How does a small helical protein grip a surface where greasy side chains lie next to acids and backbone groups that need polar partners? That is the problem posed by this site on the ribosomal silencing factor RsfS from Bifidobacteriaceae. Burying a nonpolar patch generally favors binding, but burying an unpaired charge is costly.

Target sequence: MAALESSVNAIRIAAAAADRLKATNCQAFDVSNLLGITDAMLIVSASNERQVLAVSEEIEKDLYLKDNKRKPISREGLELAQWVLLDFGDFVIHIMHEEAREFYRLERLWNDCPAIDLQLPEHSEDDEHSDDGDDGNNSDDGDYGYDAQNGDQESER

Starting binder, a 70-residue minibinder: DPRKIIEKYADAFNEKPSGPLFYLILRIAKRGSKEIKKIVLEILEKNKGKAKDPELMEKLIEEVRKEYNQ

Here is the predicted structure of the unmutated complex.
């Protein structure tokens, strides 16, 4: 059975909250056909324990405010902040310190499950060449450097 | 393949137990079919002698057994 659309929407709200606080490696999977744990899993990484806790709080806040006052059924791992698990029933969210993420590699257990498109914005500054400023803004900065555009045809026209 | 996935979680729990892993394994038993509950119990009991935290493993086994017997 595929994950419910409402669970997918909640996962996207949670992922946006995590991304806003600079969580990385955000992935989600439809695990509804796997083991009966839940319908969907979101896993995100944080670089230190304080960020793990902050991301966890922001996710809970956003789901409560933006998703029909949704609250988790259970919270695990808050005291060590290496791996926080938030169970919302229809979906489960993992907020993991990078070290724990590398040790457990949970997402590998879900490789055969359909990925859920989180619809997060791309790394904003890394795409300047493609969408920044202008249309290819070819005339951006770089264009000048290649006004001849090719080492070659500057000789005419 | 349910059994392979459950074995990987159980192996991780034996090596580095944690609250989230305890919760996940128990949730598999709570939500799983009778057959899945049995598989979880069998794997945990077979491997309990290798647990780095035997008391926590025994607690997990007791919780899974409750789920299987309900």
């Amino acid at each position: 059975m595929a994950a419910l659309e409402s669970s997918v929407n909640a996962i996207r709200i949670a992922a946006a909250a995590a991304d806003r606080l600079k969580a990385t490696n955000c992935q989600a999977f439809d695990v509804s056909n796997l083991l009966g744990i839940t319908d969907a899993m979101l896993i995100v990484s944080a670089s230190n324990e304080r960020q793990v806790l902050a991301v966890s709080e922001e996710i809970e806040k956003d789901l409560y405010l933006k998703d029909n006052k949704r609250k988790p059924i259970s919270r695990e791992g808050l005291e060590l902040a290496q791996w926080v698990l938030l169970d919302f029933g229809d979906f489960v969210i993992h907020i993991m310190h990078e070290e724990a993420r590398e040790f457990y590699r949970l997402e590998r257990l879900w490789n055969d499950c359909p990925a859920i498109d989180l619809q997060l914005p791309e790394h904003s500054e890394d795409d300047e060449h493609s969408d920044d400023g202008d249309d290819g803004n070819n005339s951006d900065d770089g264009d000048y450097g290649y006004d001849a555009q090719n080492g070659d045809q500057e000789s005419e026209r | 393949d349910p059994r392979k996935i459950i074995e990987k979680y159980a192996d991780a729990f034996n090596e580095k137990p944690s609250g989230p892993l305890f919760y996940l394994i128990l949730r598999i038993a709570k939500r799983g079919s009778k057959e899945i509950k049995k598989i979880v119990l069998e794997i945990l009991e077979k491997n309990k002698g290798k647990a780095k935290d035997p008391e926590l493993m025994e607690k997990l086994i007791e919780e899974v057994r409750k789920e299987y017997n309900q």

All structures and binding effects here come from a computer model, and none has been measured.

The binder's first helix runs past target L34, L35, Y104 and L109, and the following loop meets target F103. Its second helix crosses the target strands bearing W83, L85 and D87, then reaches target I37. Every change is made in the binder. Each candidate is built from, and compared with, the best design so far, called the parent sequence.

What happens with Y23N/I28W, both in the second helix?

Prediction: Binding is about the same. Y23 lies across target S74, E76, L85 and D87 and hydrogen-bonds to D87, whereas the shorter asparagine reaches only E76, bonding there instead. W28 covers target L35 and I37 just as isoleucine does. The changes may be individually harmless or may offset each other, and neither is kept.

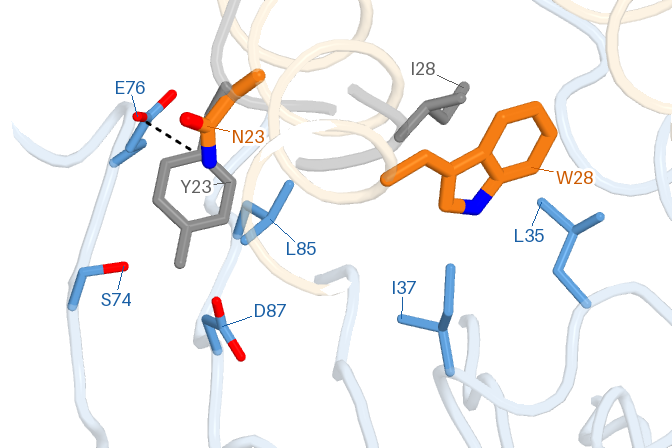
Y23N/I28W near target L35, I37, E76 and D87, with old side chains in gray, new ones in orange and target residues in blue. Throughout, dashed lines are the polar contacts of just the one model drawn; a bond that most other predictions lack is treated as absent in the text.

What does L21M do near the start of the second helix?

Prediction: It makes little difference. Leucine touches target W83 and Y104. Methionine keeps only W83, while binder S18 gains a hydrogen bond to Y104. Another flexible, nonpolar side chain seems acceptable here, but the parent sequence stays.

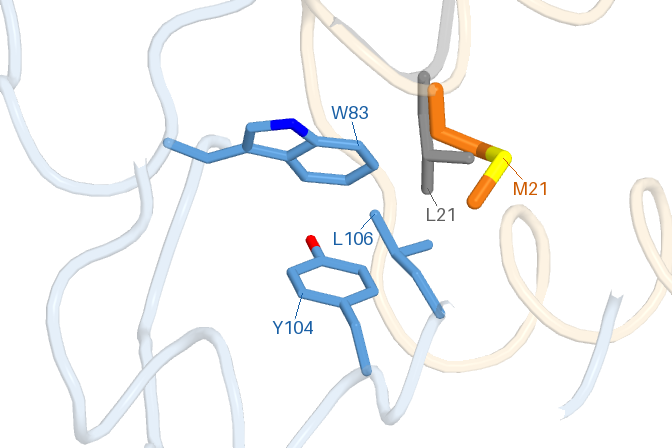
L21M beside target W83, Y104 and L106.

How does G32F fare in the loop after that helix?

Prediction: This candidate is predicted to bind worse and is dropped. Glycine only grazes target L35, while phenylalanine rests against both L35 and I37, so the contacts do not explain the loss. Possibly the loop needs a backbone shape that glycine adopts more easily.

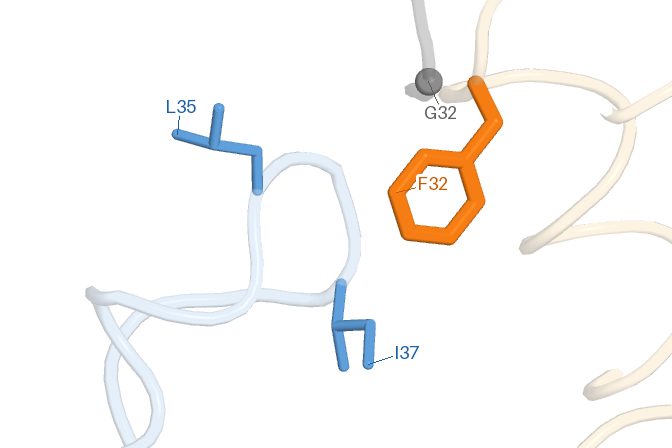
G32F beside target L35 and I37.

What follows from A12G in the first helix?

Prediction: Modelled binding weakens, so alanine stays. Its methyl group touches target Y104, and glycine has no lasting contact with the target. Losing that nonpolar surface may matter, as may glycine's tendency to loosen a helix.

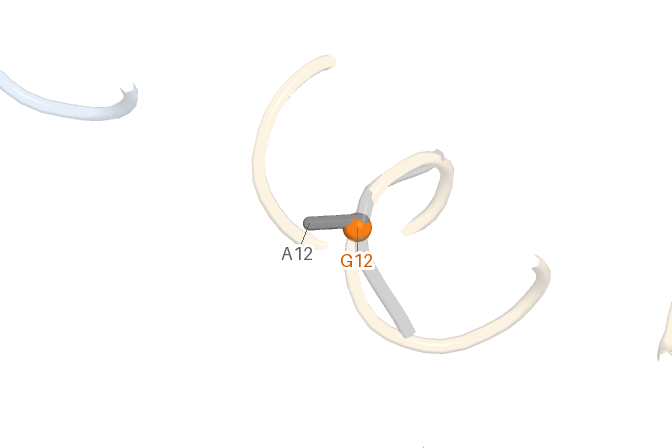
A12G, with the old binder laid onto the new pose and no target residue near enough to draw.

What is the effect of R27S in the second helix?

Prediction: The candidate comes out level with the parent sequence and is not adopted. Arginine forms a salt bridge with target D87 and hydrogen-bonds to the backbone of target I37 and G89. Serine hardly reaches I37 or D87. Perhaps those polar bonds only just repay the cost of stripping water from the charged groups.

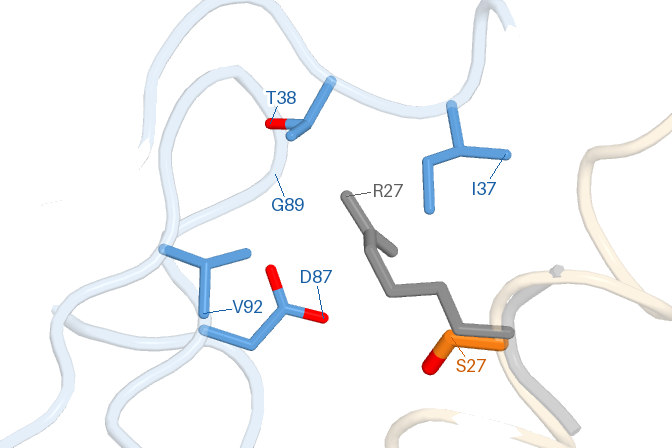
R27S near target I37, D87 and G89.

Does E15D, at the end of the first helix, alter binding?

Prediction: No appreciable shift is expected, and glutamate remains. E15 leans on target F103, while aspartate, one carbon shorter, makes no steady contact. That touch apparently contributes little.

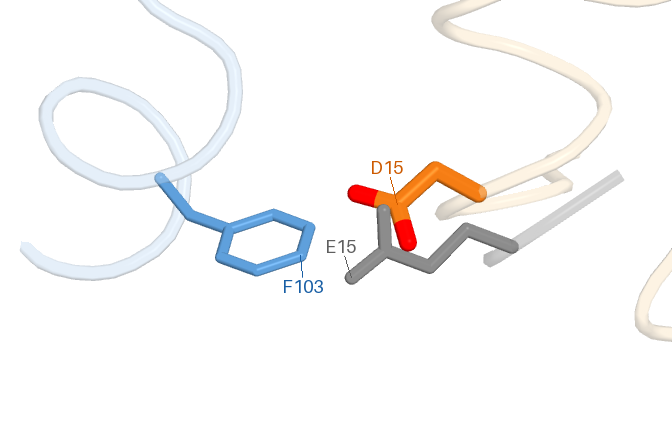
E15D beside target F103.

What about S18R, in the loop between these helices?

Prediction: Binding holds roughly steady. Serine brushes target W83 and Y104, and the longer arginine reaches target L80 instead. Leucine offers no partner for its charge, which may be why the new contact brings no gain. S18 is retained.

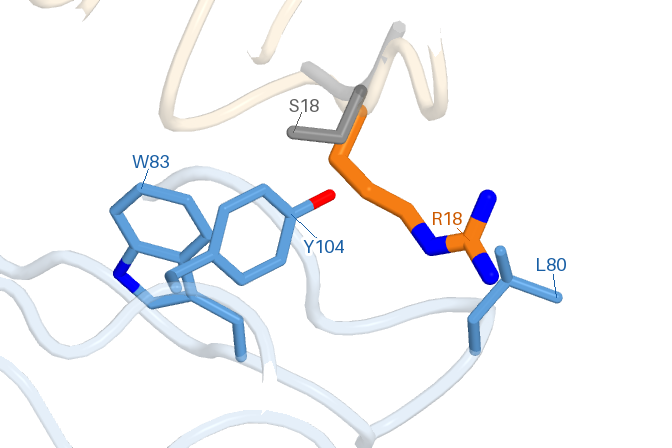
S18R near target L80, W83 and Y104.

How does P2E/P20V, with a change at the start of each helix, compare?

Prediction: The pair is predicted to bind far worse and is discarded. P2 scarcely meets target L35, but P20 sits against target E76, G77, W83 and L85. The model cannot place the new binder with confidence, so there are no new contacts to read. Position 20 is the likelier cause given its location, though this candidate cannot separate the changes.

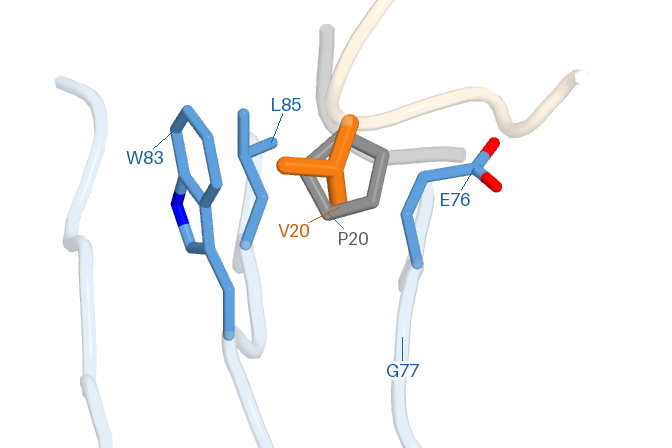
P20V near target E76, G77, W83 and L85.

What does A12L bring to the first helix?

Prediction: It is predicted to bind better and becomes the parent sequence. Leucine, like alanine, touches target Y104. Binder S18 gains a hydrogen bond to that tyrosine, while binder E15 leaves target F103 and binder L21 leaves Y104. Taken with the glycine result, this suggests that a larger, helix-friendly side chain better fills the space near target Y104, L106 and L109.

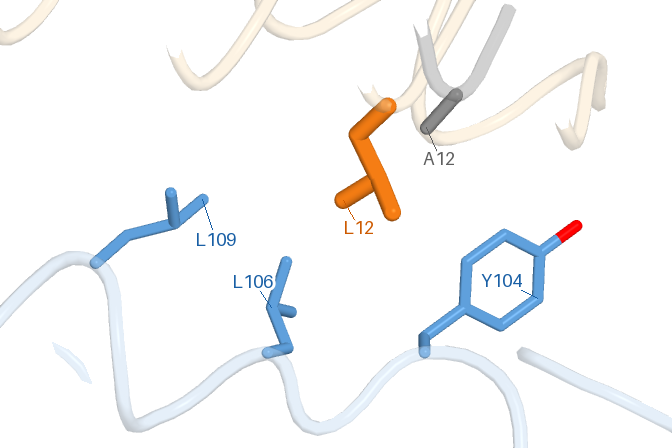
A12L beside target Y104, L106 and L109.

Where does Y9V, also in the first helix, leave the design?

Prediction: It stays about where it was, and tyrosine is kept. Y9 packs against target L109 and hydrogen-bonds to target W110, while valine preserves only the packing. Binder L21 regains target Y104, and binder L24 loses target L85 and H94. The bond to W110 appears dispensable.

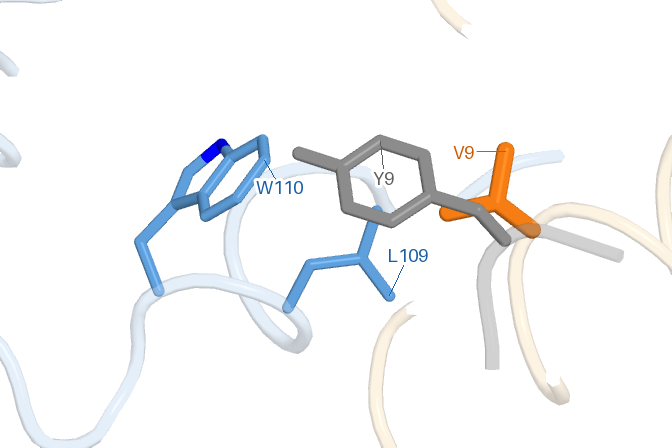
Y9V beside target L109 and W110.

What comes of R27E/R31S, a turn apart on the second helix?

Prediction: Computed binding falls sharply, and the pair is rejected. Glutamate puts a negative charge next to target D87, where arginine makes a salt bridge. S31 only skims target L35 and I37, in place of arginine's packing on I37. The binder shifts, and its I6 and I28 lose target L35 and I37 respectively. Since serine at 27 is tolerated, repulsion is a plausible cause, but R31S may share responsibility.

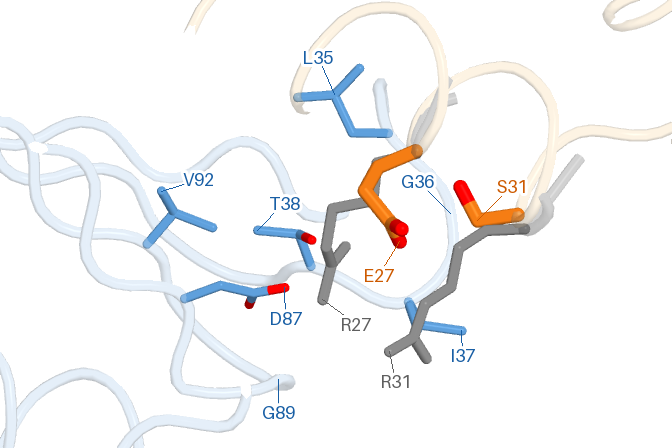
R27E/R31S near target L35, I37, D87 and G89.

How does the design respond to K16Q/Y23H, in the loop and second helix?

Prediction: It is predicted to bind worse, so neither change survives. Glutamine keeps lysine's packing on target F103 and Y104 but loses its hydrogen bond to the F103 backbone. Histidine still bonds to target D87 but, unlike tyrosine, misses target S74. Binder S18 also loses its bond to Y104. These small losses may add up, and neither change can be singled out.

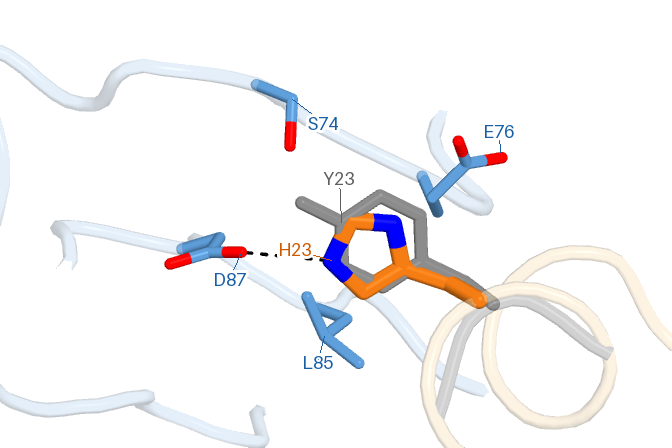
Y23H near target S74, E76, L85 and D87.

What results from I5T/R31N, one change in each helix?

Prediction: Better binding is predicted, and this pair enters the parent sequence. Threonine touches target L34 and L35 as isoleucine does, and asparagine takes over arginine's contact with target I37. Binder L12, K16 and S18 each lose an interaction with target Y104. The contacts do not account for the gain, and this candidate alone cannot assign the credit.

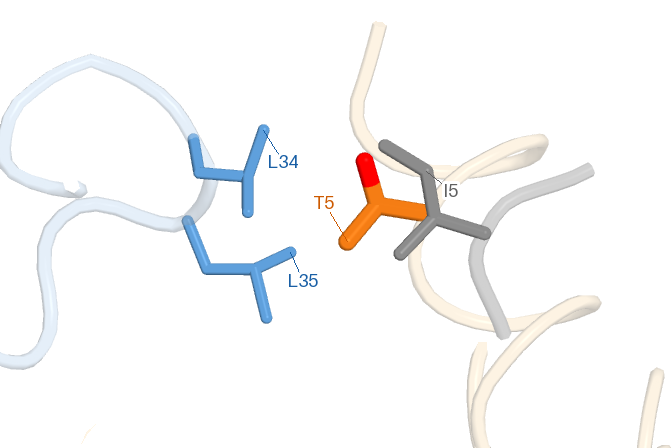
I5T beside target L34 and L35.

How does T5D/L12F play out along the first helix?

Prediction: The combination is expected to bind worse and is set aside. Aspartate still touches target L34 and L35. L12 now contacts target L109, and phenylalanine extends this to Y104 and L106, while binder N31 loses target I37. A charge against two leucines could be costly, or the ring could be too bulky despite its wider reach.

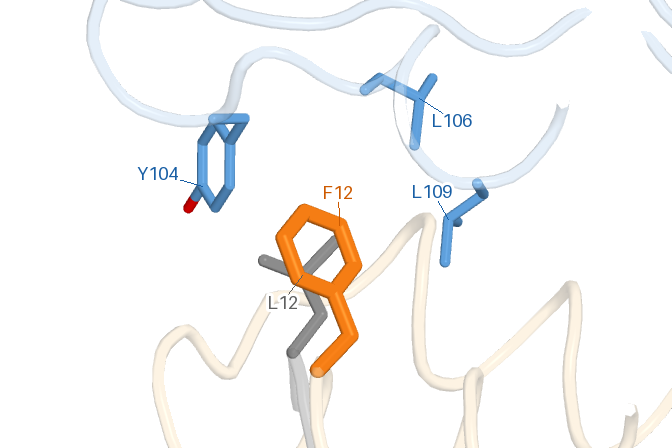
L12F beside target Y104, L106 and L109.

What happens when L21K is made in the second helix?

Prediction: Far worse binding is predicted, so leucine stays. In this parent sequence L21 touches target W83. Lysine reaches both W83 and Y104, but binder K16 loses its hold on target F103 and Y104. Because methionine is tolerated, the likely trouble is a charge in this nonpolar spot, which may also displace the nearby loop.

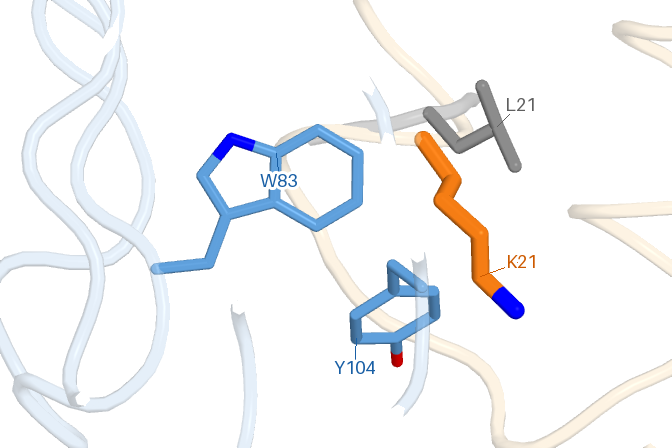
L21K beside target W83 and Y104.

What does P2A do on its own?

Prediction: Binding is essentially unchanged, and proline is left in place. Both side chains only graze target L35, at the edge of the interface. This strengthens the suspicion about P20V in the earlier pair, although glutamate at position 2 is never tested alone.

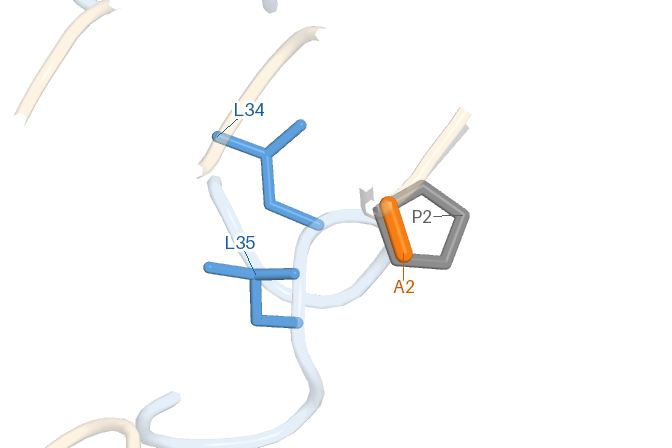
P2A near target L34 and L35.

And N31R, which returns the starting residue to the end of the second helix?

Prediction: This candidate is predicted to bind better and takes over as the parent sequence. Asparagine simply touches target I37, whereas arginine packs against I37 and G89 and hydrogen-bonds to the backbone of both. Binder R27 trades its bond to the I37 backbone for one to target T38. Arginine's length and its hydrogen-bond donors seem to suit this stretch of target loop. The result also points to I5T as the helpful half of I5T/R31N.

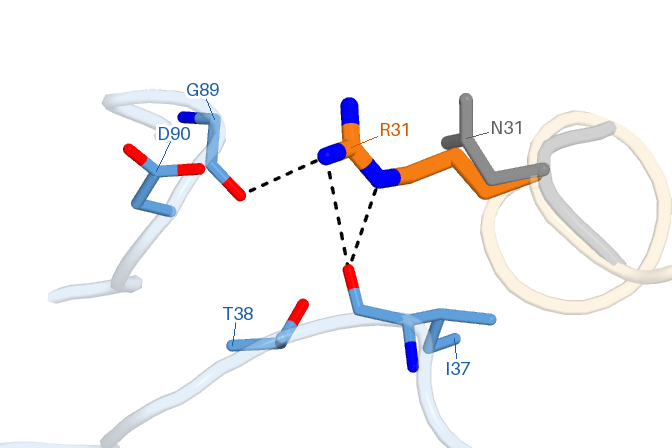
N31R near target I37, T38, G89 and D90.

What is the outcome of L21R/Y23R in the second helix?

Prediction: Modelled binding is much weaker, and the pair goes no further. L21 packs against target W83 and Y104, and Y23 spans the target strands and bonds to D87. With both arginines, no reliable placement emerges. The result fits the idea that position 21 tolerates charge poorly, but Y23R may contribute.

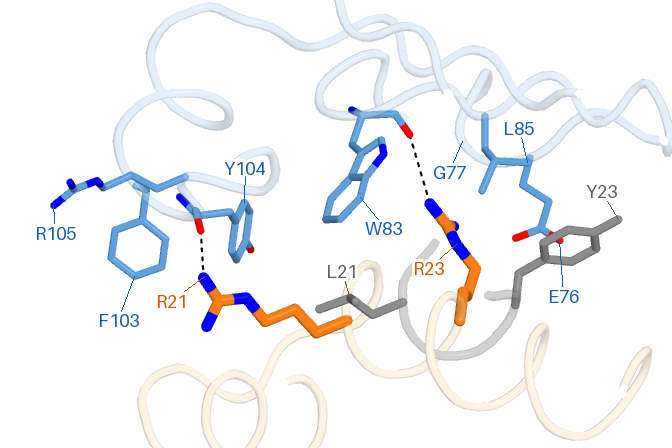
L21R/Y23R near target E76, W83, L85 and Y104.

How does K16L/R27K, in the loop and second helix, turn out?

Prediction: It is predicted to bind far worse, and the parent sequence stands. Leucine still packs against target F103 and Y104 and makes a backbone bond to Y104, but lacks lysine's bond to the F103 backbone. K27 keeps the salt bridge to target D87 but loses arginine's bonds to target T38 and G89, and binder R31 also lets go of G89. Either change, or both, could be responsible.

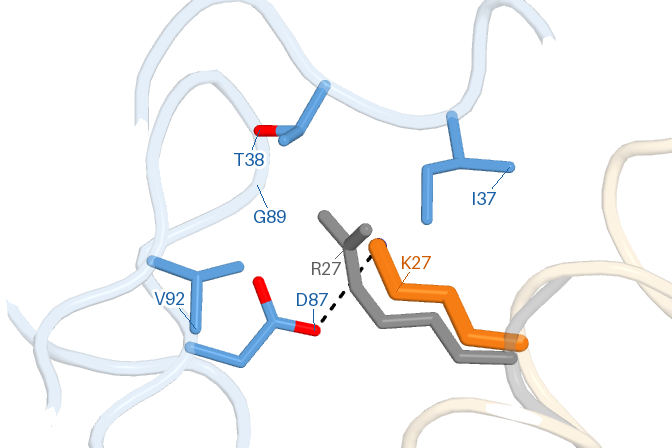
R27K near target I37, T38, D87 and G89.

The best design overall differs from the start only by I5T/A12L, since position 31 has returned to arginine. It is predicted to bind far better than the starting binder, and its interface is modelled with confidence.

Final binder: DPRKTIEKYADLFNEKPSGPLFYLILRIAKRGSKEIKKIVLEILEKNKGKAKDPELMEKLIEEVRKEYNQ

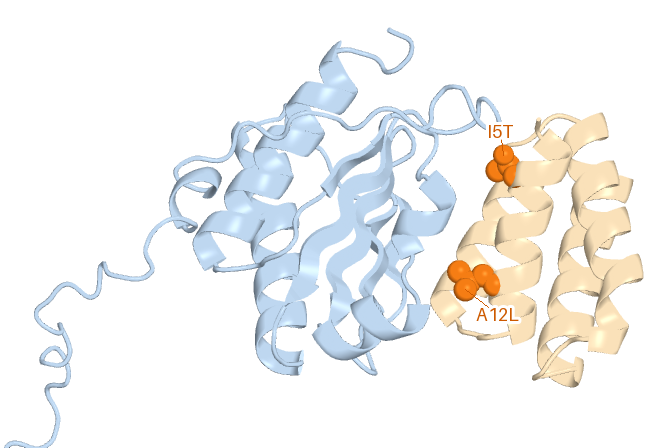
The final complex, with the target in pale blue, the binder in pale orange and the side chains that differ from the start as orange spheres.

The predictions favor a nonpolar core with polar anchors around it. Binder P20, L21 and L24 cover target W83, with L21 also reaching Y104 and L24 reaching L85 and H94. Leucine or methionine suits position 21. Binder I6 and I28 cover target L35, while position 5, beside target L34 and L35, does better with threonine than isoleucine for reasons the contacts leave open. Position 12, near target Y104 and L109, favors leucine over alanine or glycine.

Among the polar anchors, arginine at binder position 31 has the clearest support, bonding to the backbone of target I37 and G89. Binder Y23 and R27 engage target D87, though each can be replaced in one candidate without a predicted loss. Binder K16 bonds to the backbone of target F103 and seems worth keeping, as both pairs that replace it fare worse.

The predictions argue against lysine at binder position 21, glycine at 12 and phenylalanine at 32. Less certainly, because the evidence comes from paired changes, they discourage arginine at 21, replacing P20, and placing an acid at 27 beside target D87 or at 5 against the target's leucines.